Editing a minibinder against a DUF2442 domain

The target was a DUF2442 domain-containing protein from Pseudomonadota.

Target sequence: MFPDVIAVETLPDYCLLLTFANNEQKRFDMKPYLHATVFQPLKDPNIFNRAHVDYGTVAWSDDIDIAPETLYSLSV

Starting binder sequence: EVLSDISVYKRVRVPSPDGSETYIELGLVRVIRVKENGKYTAYVKVYEMEGGLPLGLIQSKEYTASSEEELDRIVDEVLSQ

The two are predicted to dock like this:
């Protein structure tokens, strides 16, 4: 079981600063995933900077979000 | 109002020549059911697997019903596919 994301801030170099419901604050690096077809629009900083909390995870649009388990599992 | 947020892995069991079993994870289906303005909505999201974890959204469908019972029947049908 993993906690929900409750806040997100964008950091330089395609990183996210995540705050989780258990009060942990962790960083997630998006760079390894930007070559995936579904994430390629995030290479545009104007789209990447739209990161926001949506249902306990991070979304950039209605069509672009990331599975919440992965954010908790891979963030540091 | 969020009524539920349930995630189900879609897996295939593959027998090995030595008699052991392995699982190949095909994806994750996340179902978020909400109630807003007297309507019931289910967001059914499918994520592709990468490195053993669900990652990016590859399909997103929205279903609306006038009652929670009707919405539950719709979601059950979708998940059985």
């Amino acid at each position: 079981m993993f906690p929900d994301v409750i806040a997100v801030e964008t950091l330089p170099d395609y990183c996210l600063l995540l705050t989780f419901a258990n009060n942990e604050q962790k960083r997630f690096d998006m760079k390894p995933y930007l070559h995936a077809t579904v994430f390629q629009p995030l290479k545009d900083p104007n789209i990447f900077n739209r990161a926001h909390v949506d249902y306990g995870t991070v979304a950039w649009s209605d069509d672009i979000d990331i599975a919440p388990e992965t954010l908790y599992s891979l963030s540091v | 109002e969020v009524l539920s947020d349930i995630s189900v892995y879609k897996r295939v069991r593959v027998p090995s020549p030595d008699g052991s079993e392995t699982y190949i994870e095909l994806g994750l289906v996340r179902v978020i059911r909400v109630k807003e303005n007297g309507k019931y909505t289910a967001y059914v999201k499918v994520y592709e697997m990468e490195g053993g974890l669900p990652l990016g959204l590859i399909q997103s469908k929205e279903y609306t019903a006038s009652s929670e019972e009707e919405l539950d029947r719709i979601v059950d049908e979708v998940l059985s596919q």

All structures and binding outcomes here were predicted by computer, and none was measured.

The first trial was V2I/I32L, after which the binder was predicted to bind about as before. Both binder positions, on neighboring strands, lay against the target's Y55 before and after the swap. That aromatic ring apparently accepted similar aliphatic partners equally well. The binder's P54 also picked up a contact with the target's E69, but the starting design remained the running best.

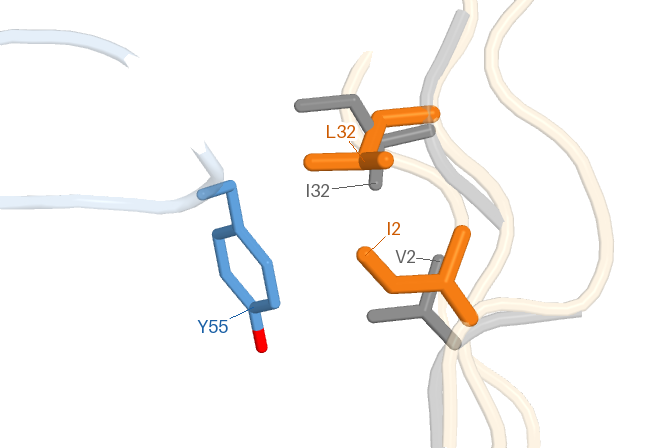
V2I/I32L beside the target's Y55, with old side chains gray, new ones orange and target residues blue. Only one of the repeated predictions is pictured each time, with dashes for its possible hydrogen bonds; the text goes by what most predictions agree on, which may be fewer bonds.

Next came I32V/P54A/L55V/L57M, which seemed to hurt predicted binding badly. Besides trimming a partner of the target's Y55, it changed the binder's fourth strand and following loop, where P54 had met the target's A67 and T70, L55 its Y33, F39 and I66, and L57 its D63 and D65. Smaller side chains may have left gaps, but the complex could not be modelled reliably and no single edit could be blamed.

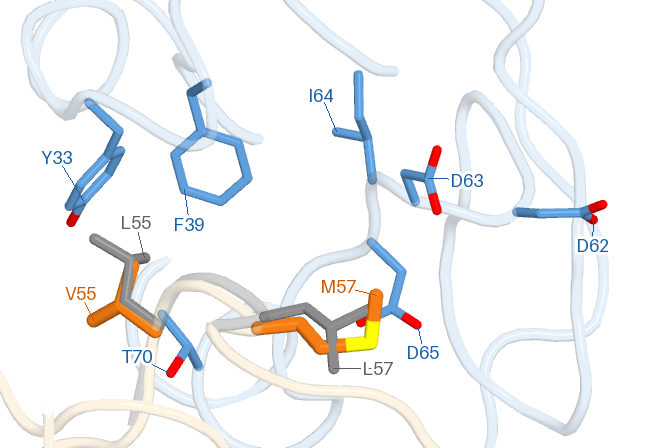
L55V and L57M near the target's Y33, F39, D63 and D65.

Y47R gave a much worse predicted binder. Y47, on the binder's third strand, had hydrogen-bonded to the target's D65 while resting against D65, I66 and A67. Arginine might seem a natural partner for aspartate, yet no dependable binding arrangement emerged. The flat ring probably supplied a fit that a flexible, charged chain could not.

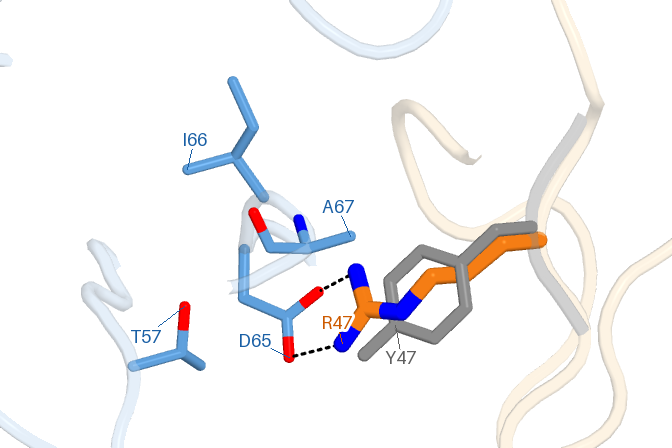
Y47R beside the target's D65, I66 and A67.

After L55P, the binder was predicted to bind more loosely. Its leucine had nestled among the target's Y33, F39 and I66 and made a backbone hydrogen bond with A67. Proline, which is short and lacks a backbone NH, lost these interactions and lay against A67 and T70 instead. The binder's P54 shifted from A67 to Y33, and its L53 lost hold of T70 and L74, suggesting a disturbance along the strand.

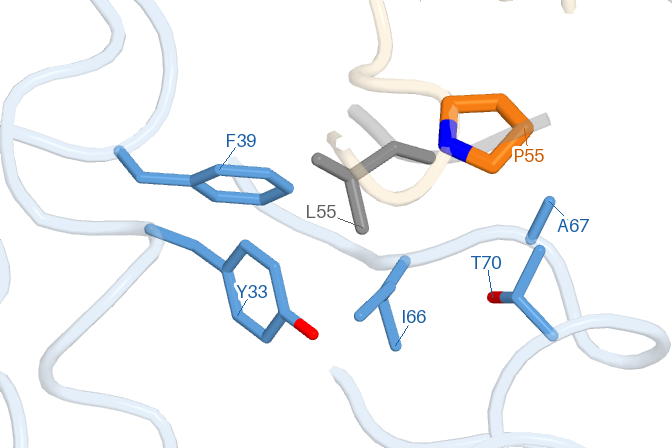
L55P among the target's Y33, F39, I66, A67 and T70.

The pair Y9W/L53E appeared to weaken binding in the prediction. On the binder's first strand, tryptophan lost the tyrosine's hydrogen bond to the target's E69 and found no lasting replacement. Glutamate at 53 only grazed the target's T70, S73 and L74, where leucine had sat against T70 and L74. Either loss could have mattered, and an acid was plausibly ill suited to this already acidic region.

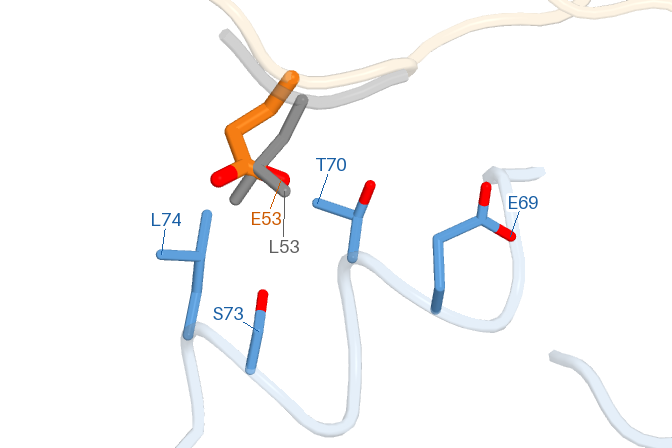
L53E near the target's E69, T70, S73 and L74.

R30I/L55Y produced a far poorer predicted binder, with no trustworthy model of the complex. R30, on the binder's second strand, had hydrogen-bonded to the backbone of the target's Y55 and leaned on P68. An isoleucine side chain cannot make that bond, and tyrosine at binder position 55 may have crowded the leucine's hydrophobic site. Their effects could not be separated.

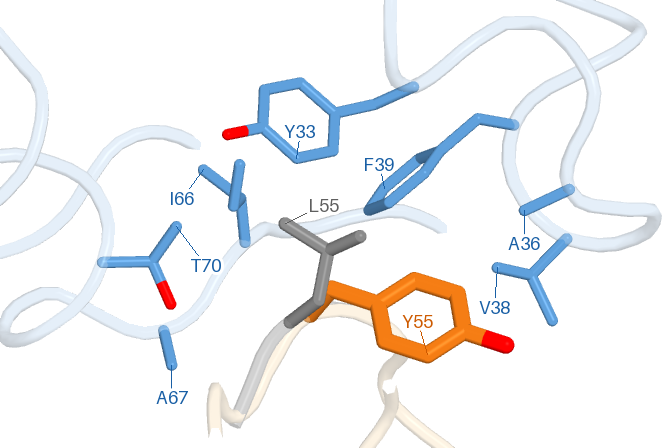
The binder's L55Y near the target's Y33, F39 and I66.

With Y47K, the binder was expected to bind much more loosely, and its placement again became uncertain. Lysine, like arginine, offered a positive charge to the target's D65 but gave up the ring that had covered D65, I66 and A67. Together the two trials suggested that charge could not substitute for tyrosine's shape and hydrogen bond.

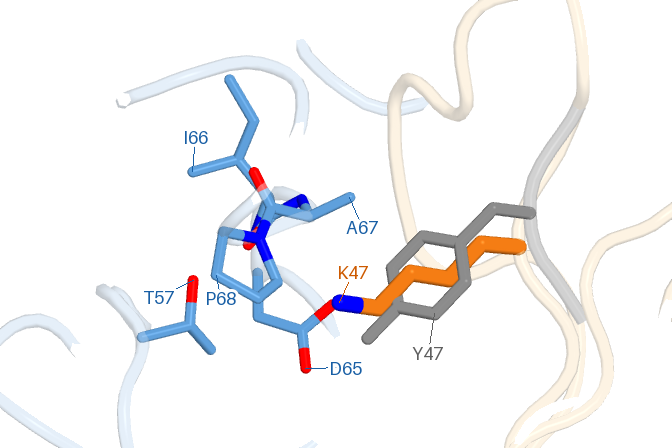
Y47K beside the target's D65, I66 and A67.

I24E/E25A seemed to help predicted binding and became the running best. Neither position, both on the binder's second strand, made a steady contact with the target before or after. The contacts therefore did not explain the gain, although an indirect effect on the binder's fold was possible.

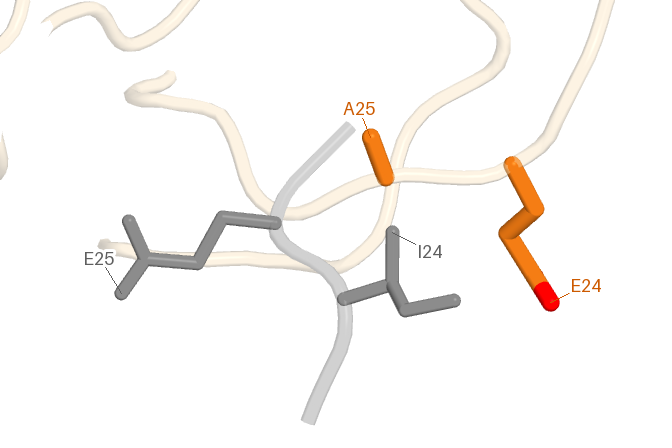
I24E/E25A with the old binder overlaid on the new pose and no target residue close enough to draw.

P54R made a far worse binder by prediction. The binder's proline had rested on the target's A67, with its backbone hydrogen-bonded to T70. With arginine there, no reliable complex was found. Proline is compact and restricts the backbone, so it may have held this stretch in a shape that suited the target.

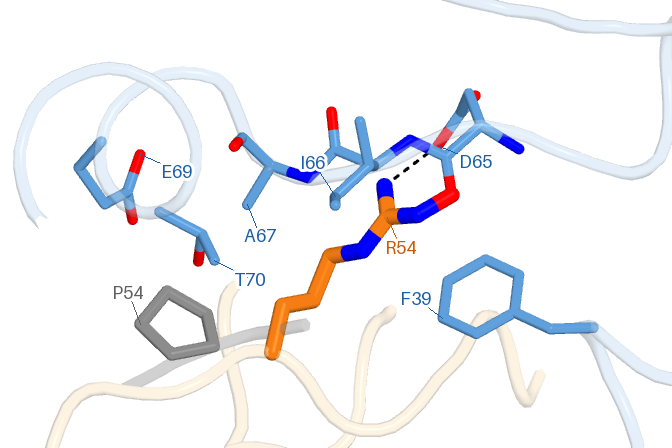
P54R near the target's A67, E69 and T70.

After E36A/Y43V/K45R/G56R, the binder was predicted to bind far less tightly. Its Y43 had lain against the target's Y55, which its E36 only brushed, and its K45 had formed a salt bridge with D65. Its G56 had skimmed the target's V38, F39 and D65, perhaps leaving little room for arginine. Without a dependable model of the new complex, the cause stayed unresolved.

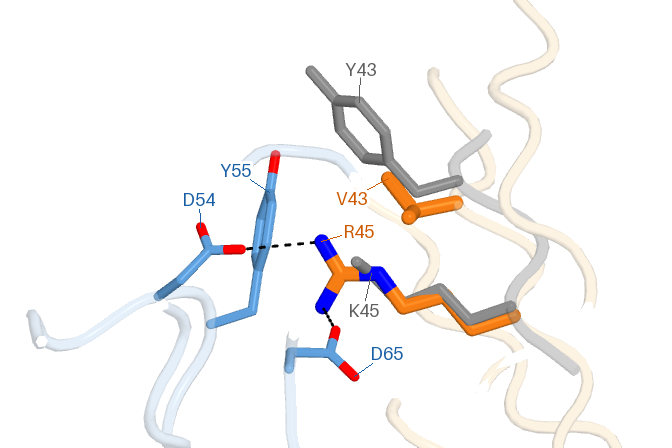
K45R and Y43V near the target's D54, Y55 and D65.

The single edit L53M appeared to improve modelled binding and was carried forward. On the binder's fourth strand, leucine had contacted the target's T70 and L74, whereas methionine lay along E69 and T70. Its unbranched, flexible side chain may have followed the surface of this target helix more closely while remaining uncharged.

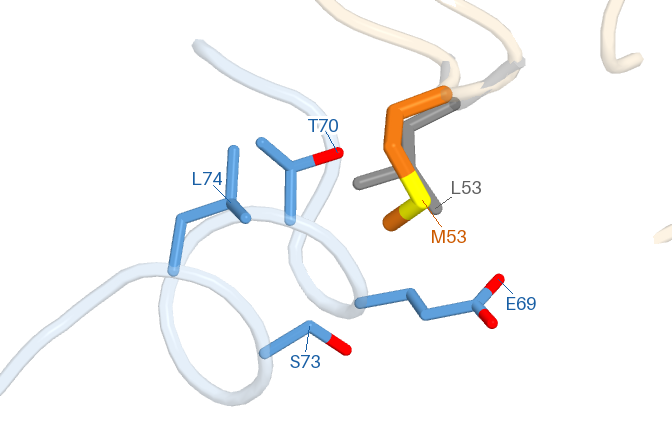
L53M beside the target's E69, T70, S73 and L74.

P15R/E21T/E50D/M53L gave a worse predicted binder. Binder positions 15 and 21 had no steady target contact in either form, and position 50 still just brushed the target's Y33. The restored leucine touched L74 but lost methionine's contacts with E69 and T70. Given the previous trial, that reversal was the likeliest cause, though the other edits could have contributed.

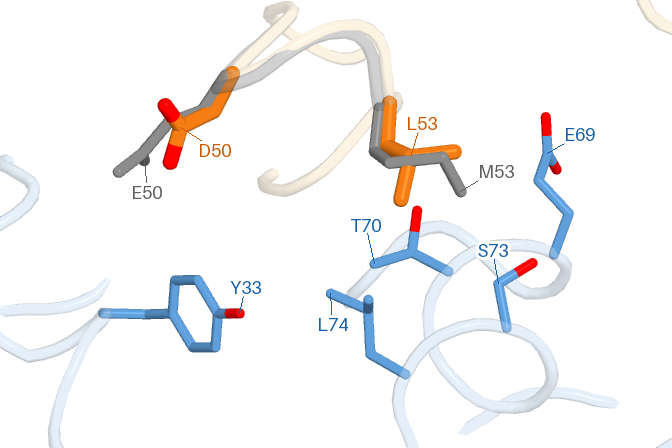
M53L and E50D with the target's Y33, E69, T70 and L74.

Following S60R, the binder was expected to bind about as before, so the edit was not kept. On the binder's fifth strand, arginine only grazed the target's D62, as serine had. The binder's K45 gained a salt bridge with the target's D54, but with no evident benefit.

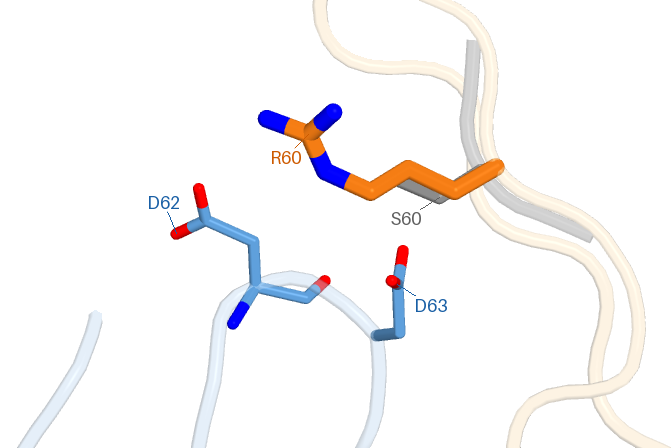
S60R near the target's D62 and D63.

K39R seemed neutral for predicted binding and was set aside. It exchanged one positive side chain for another on the binder's third strand, and neither engaged the target steadily, which fitted the lack of effect.

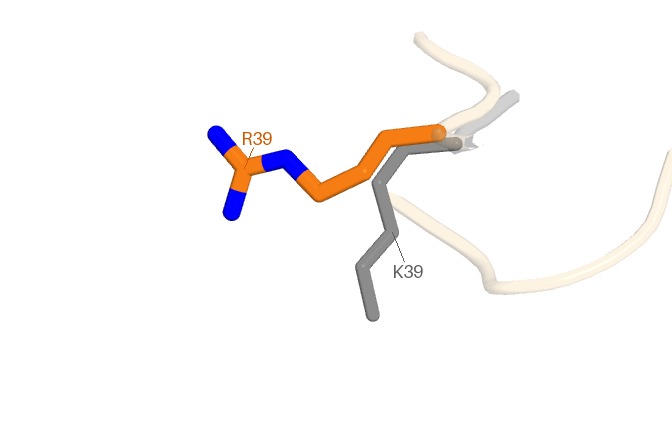
K39R, with no target residue near enough to be shown.

D5E/I32L/E50L/L55K yielded a much poorer predicted binder that could not be placed with confidence. The binder's D5 and E50 had made only glancing contact with the target's Y55 and Y33, respectively, and I32L had been tolerated in the first trial. Suspicion thus fell on L55K, which would bring a charge to the target's hydrophobic Y33, F39 and I66, although it was not tested alone.

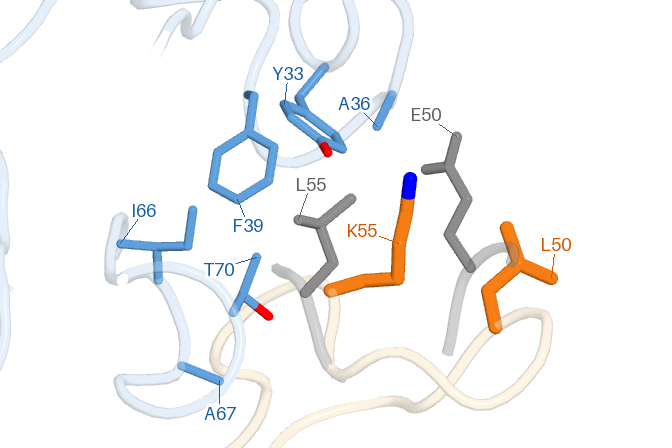
L55K and E50L near the target's Y33, F39 and I66.

After T64E, the binder was predicted to bind much as it had, and the running best stood. Neither threonine nor glutamate at this site on the binder's fifth strand had a lasting target contact, so the added charge apparently mattered little.

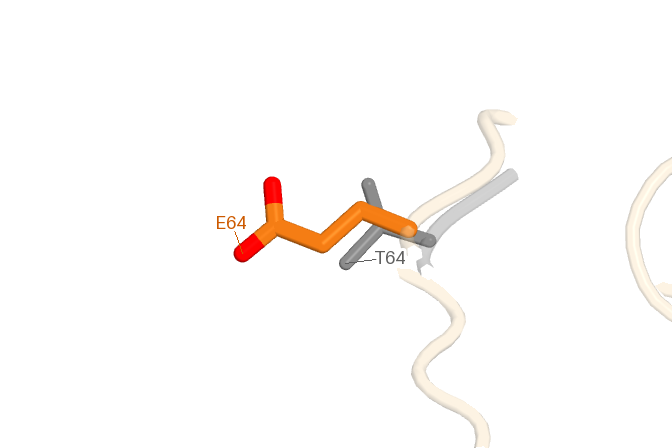
T64E, with no target residue within drawing distance.

The combination E50D/S60R/K61E/T64E seemed to strengthen predicted binding and became the running best. Where serine had only grazed the target's D62, the binder's R60 now lay against it, hydrogen-bonded to its backbone and formed a salt bridge with D63. The binder's K45 again reached the target's D54. Binder position 50 still brushed Y33, and 61 and 64 had no steady contacts. Since S60R and T64E had each been neutral alone, the gain belonged to the set, in which the other edits perhaps helped orient the arginine toward the acidic loop.

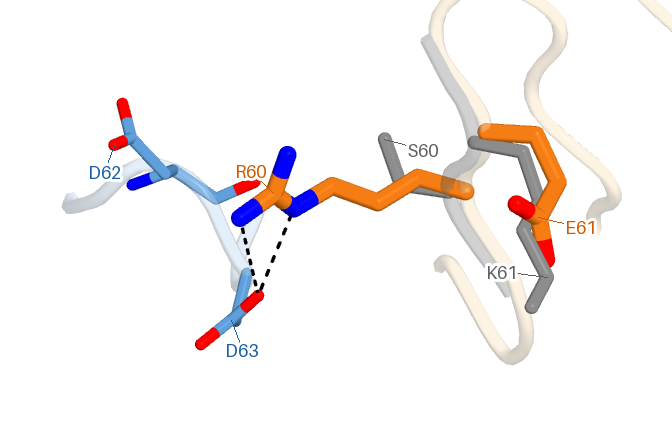
S60R and K61E near the target's D62 and D63.

P17K/Y43W/L55F/R60Y was a worse binder in the prediction. The binder's F55 kept leucine's contacts, including the backbone bond with the target's A67, and also reached T70 and L74. However, its W43 lost the tyrosine's contact with the target's Y55, and its Y60 lay against D62 and D63 without arginine's hydrogen bond or salt bridge. Binder loop position 17 only skimmed the target's T37 either way. The losses may have outweighed the added contacts, leaving phenylalanine's own effect unknown.

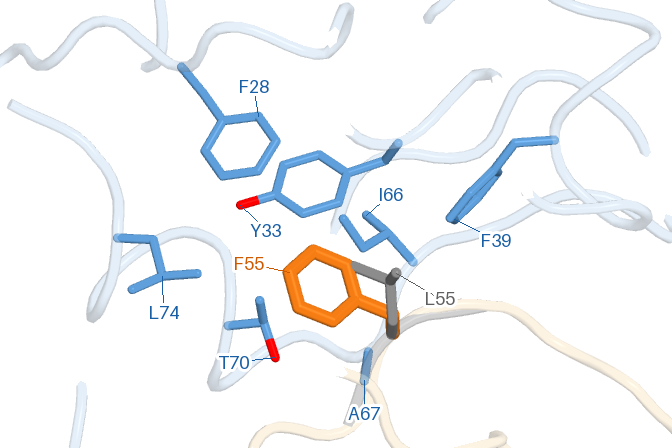
L55F among the target's Y33, F39, I66, T70 and L74.

The best design overall carried I24E/E25A, L53M and E50D/S60R/K61E/T64E. It was predicted to bind far better than the start, with a confidently modelled interface.

Final binder sequence: EVLSDISVYKRVRVPSPDGSETYEALGLVRVIRVKENGKYTAYVKVYEMDGGMPLGLIQREEYEASSEEELDRIVDEVLSQ

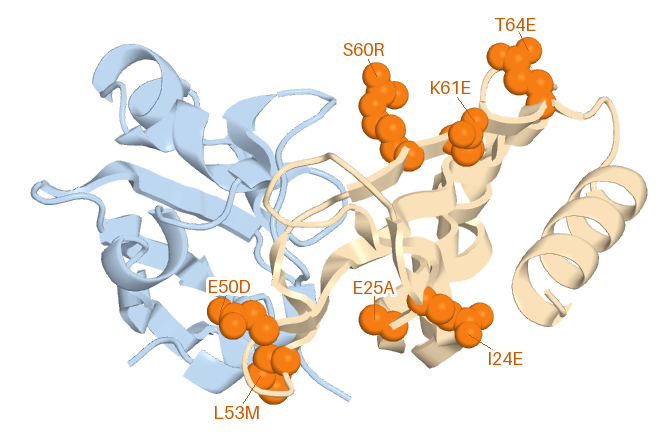
The final complex, with the target pale blue, the binder pale orange and side chains that differ from the start as orange spheres.

Against this target, the predictions favored a binder with tyrosine at 47 covering the target's D65, I66 and A67, proline at 54 against A67, and leucine at 55 filling the site formed by Y33, F39 and I66 while bonding to A67 through its backbone. Methionine was preferred to leucine at binder position 53, along the target's E69 and T70. The target's Y55 was met by the binder's nonpolar or aromatic side chains at 2, 32, 34 and 43, with conservative swaps tolerated at 2 and 32.

Around these, the favored design used the binder's Y9 to hydrogen-bond to the target's E69, R30 to bond to the backbone of Y55, and L57 to rest against D63 and D65. Its K45 paired with the target's D54 and D65, and its R60 with D62 and D63, though arginine there was part of a gain only alongside other edits. The predictions argued against adding positive charge simply because the target is acidic: lysine or arginine at binder position 47 and arginine at 54 were strongly disfavored. Proline at 55 was also one to avoid, as, less certainly, were charges at 53 and 55.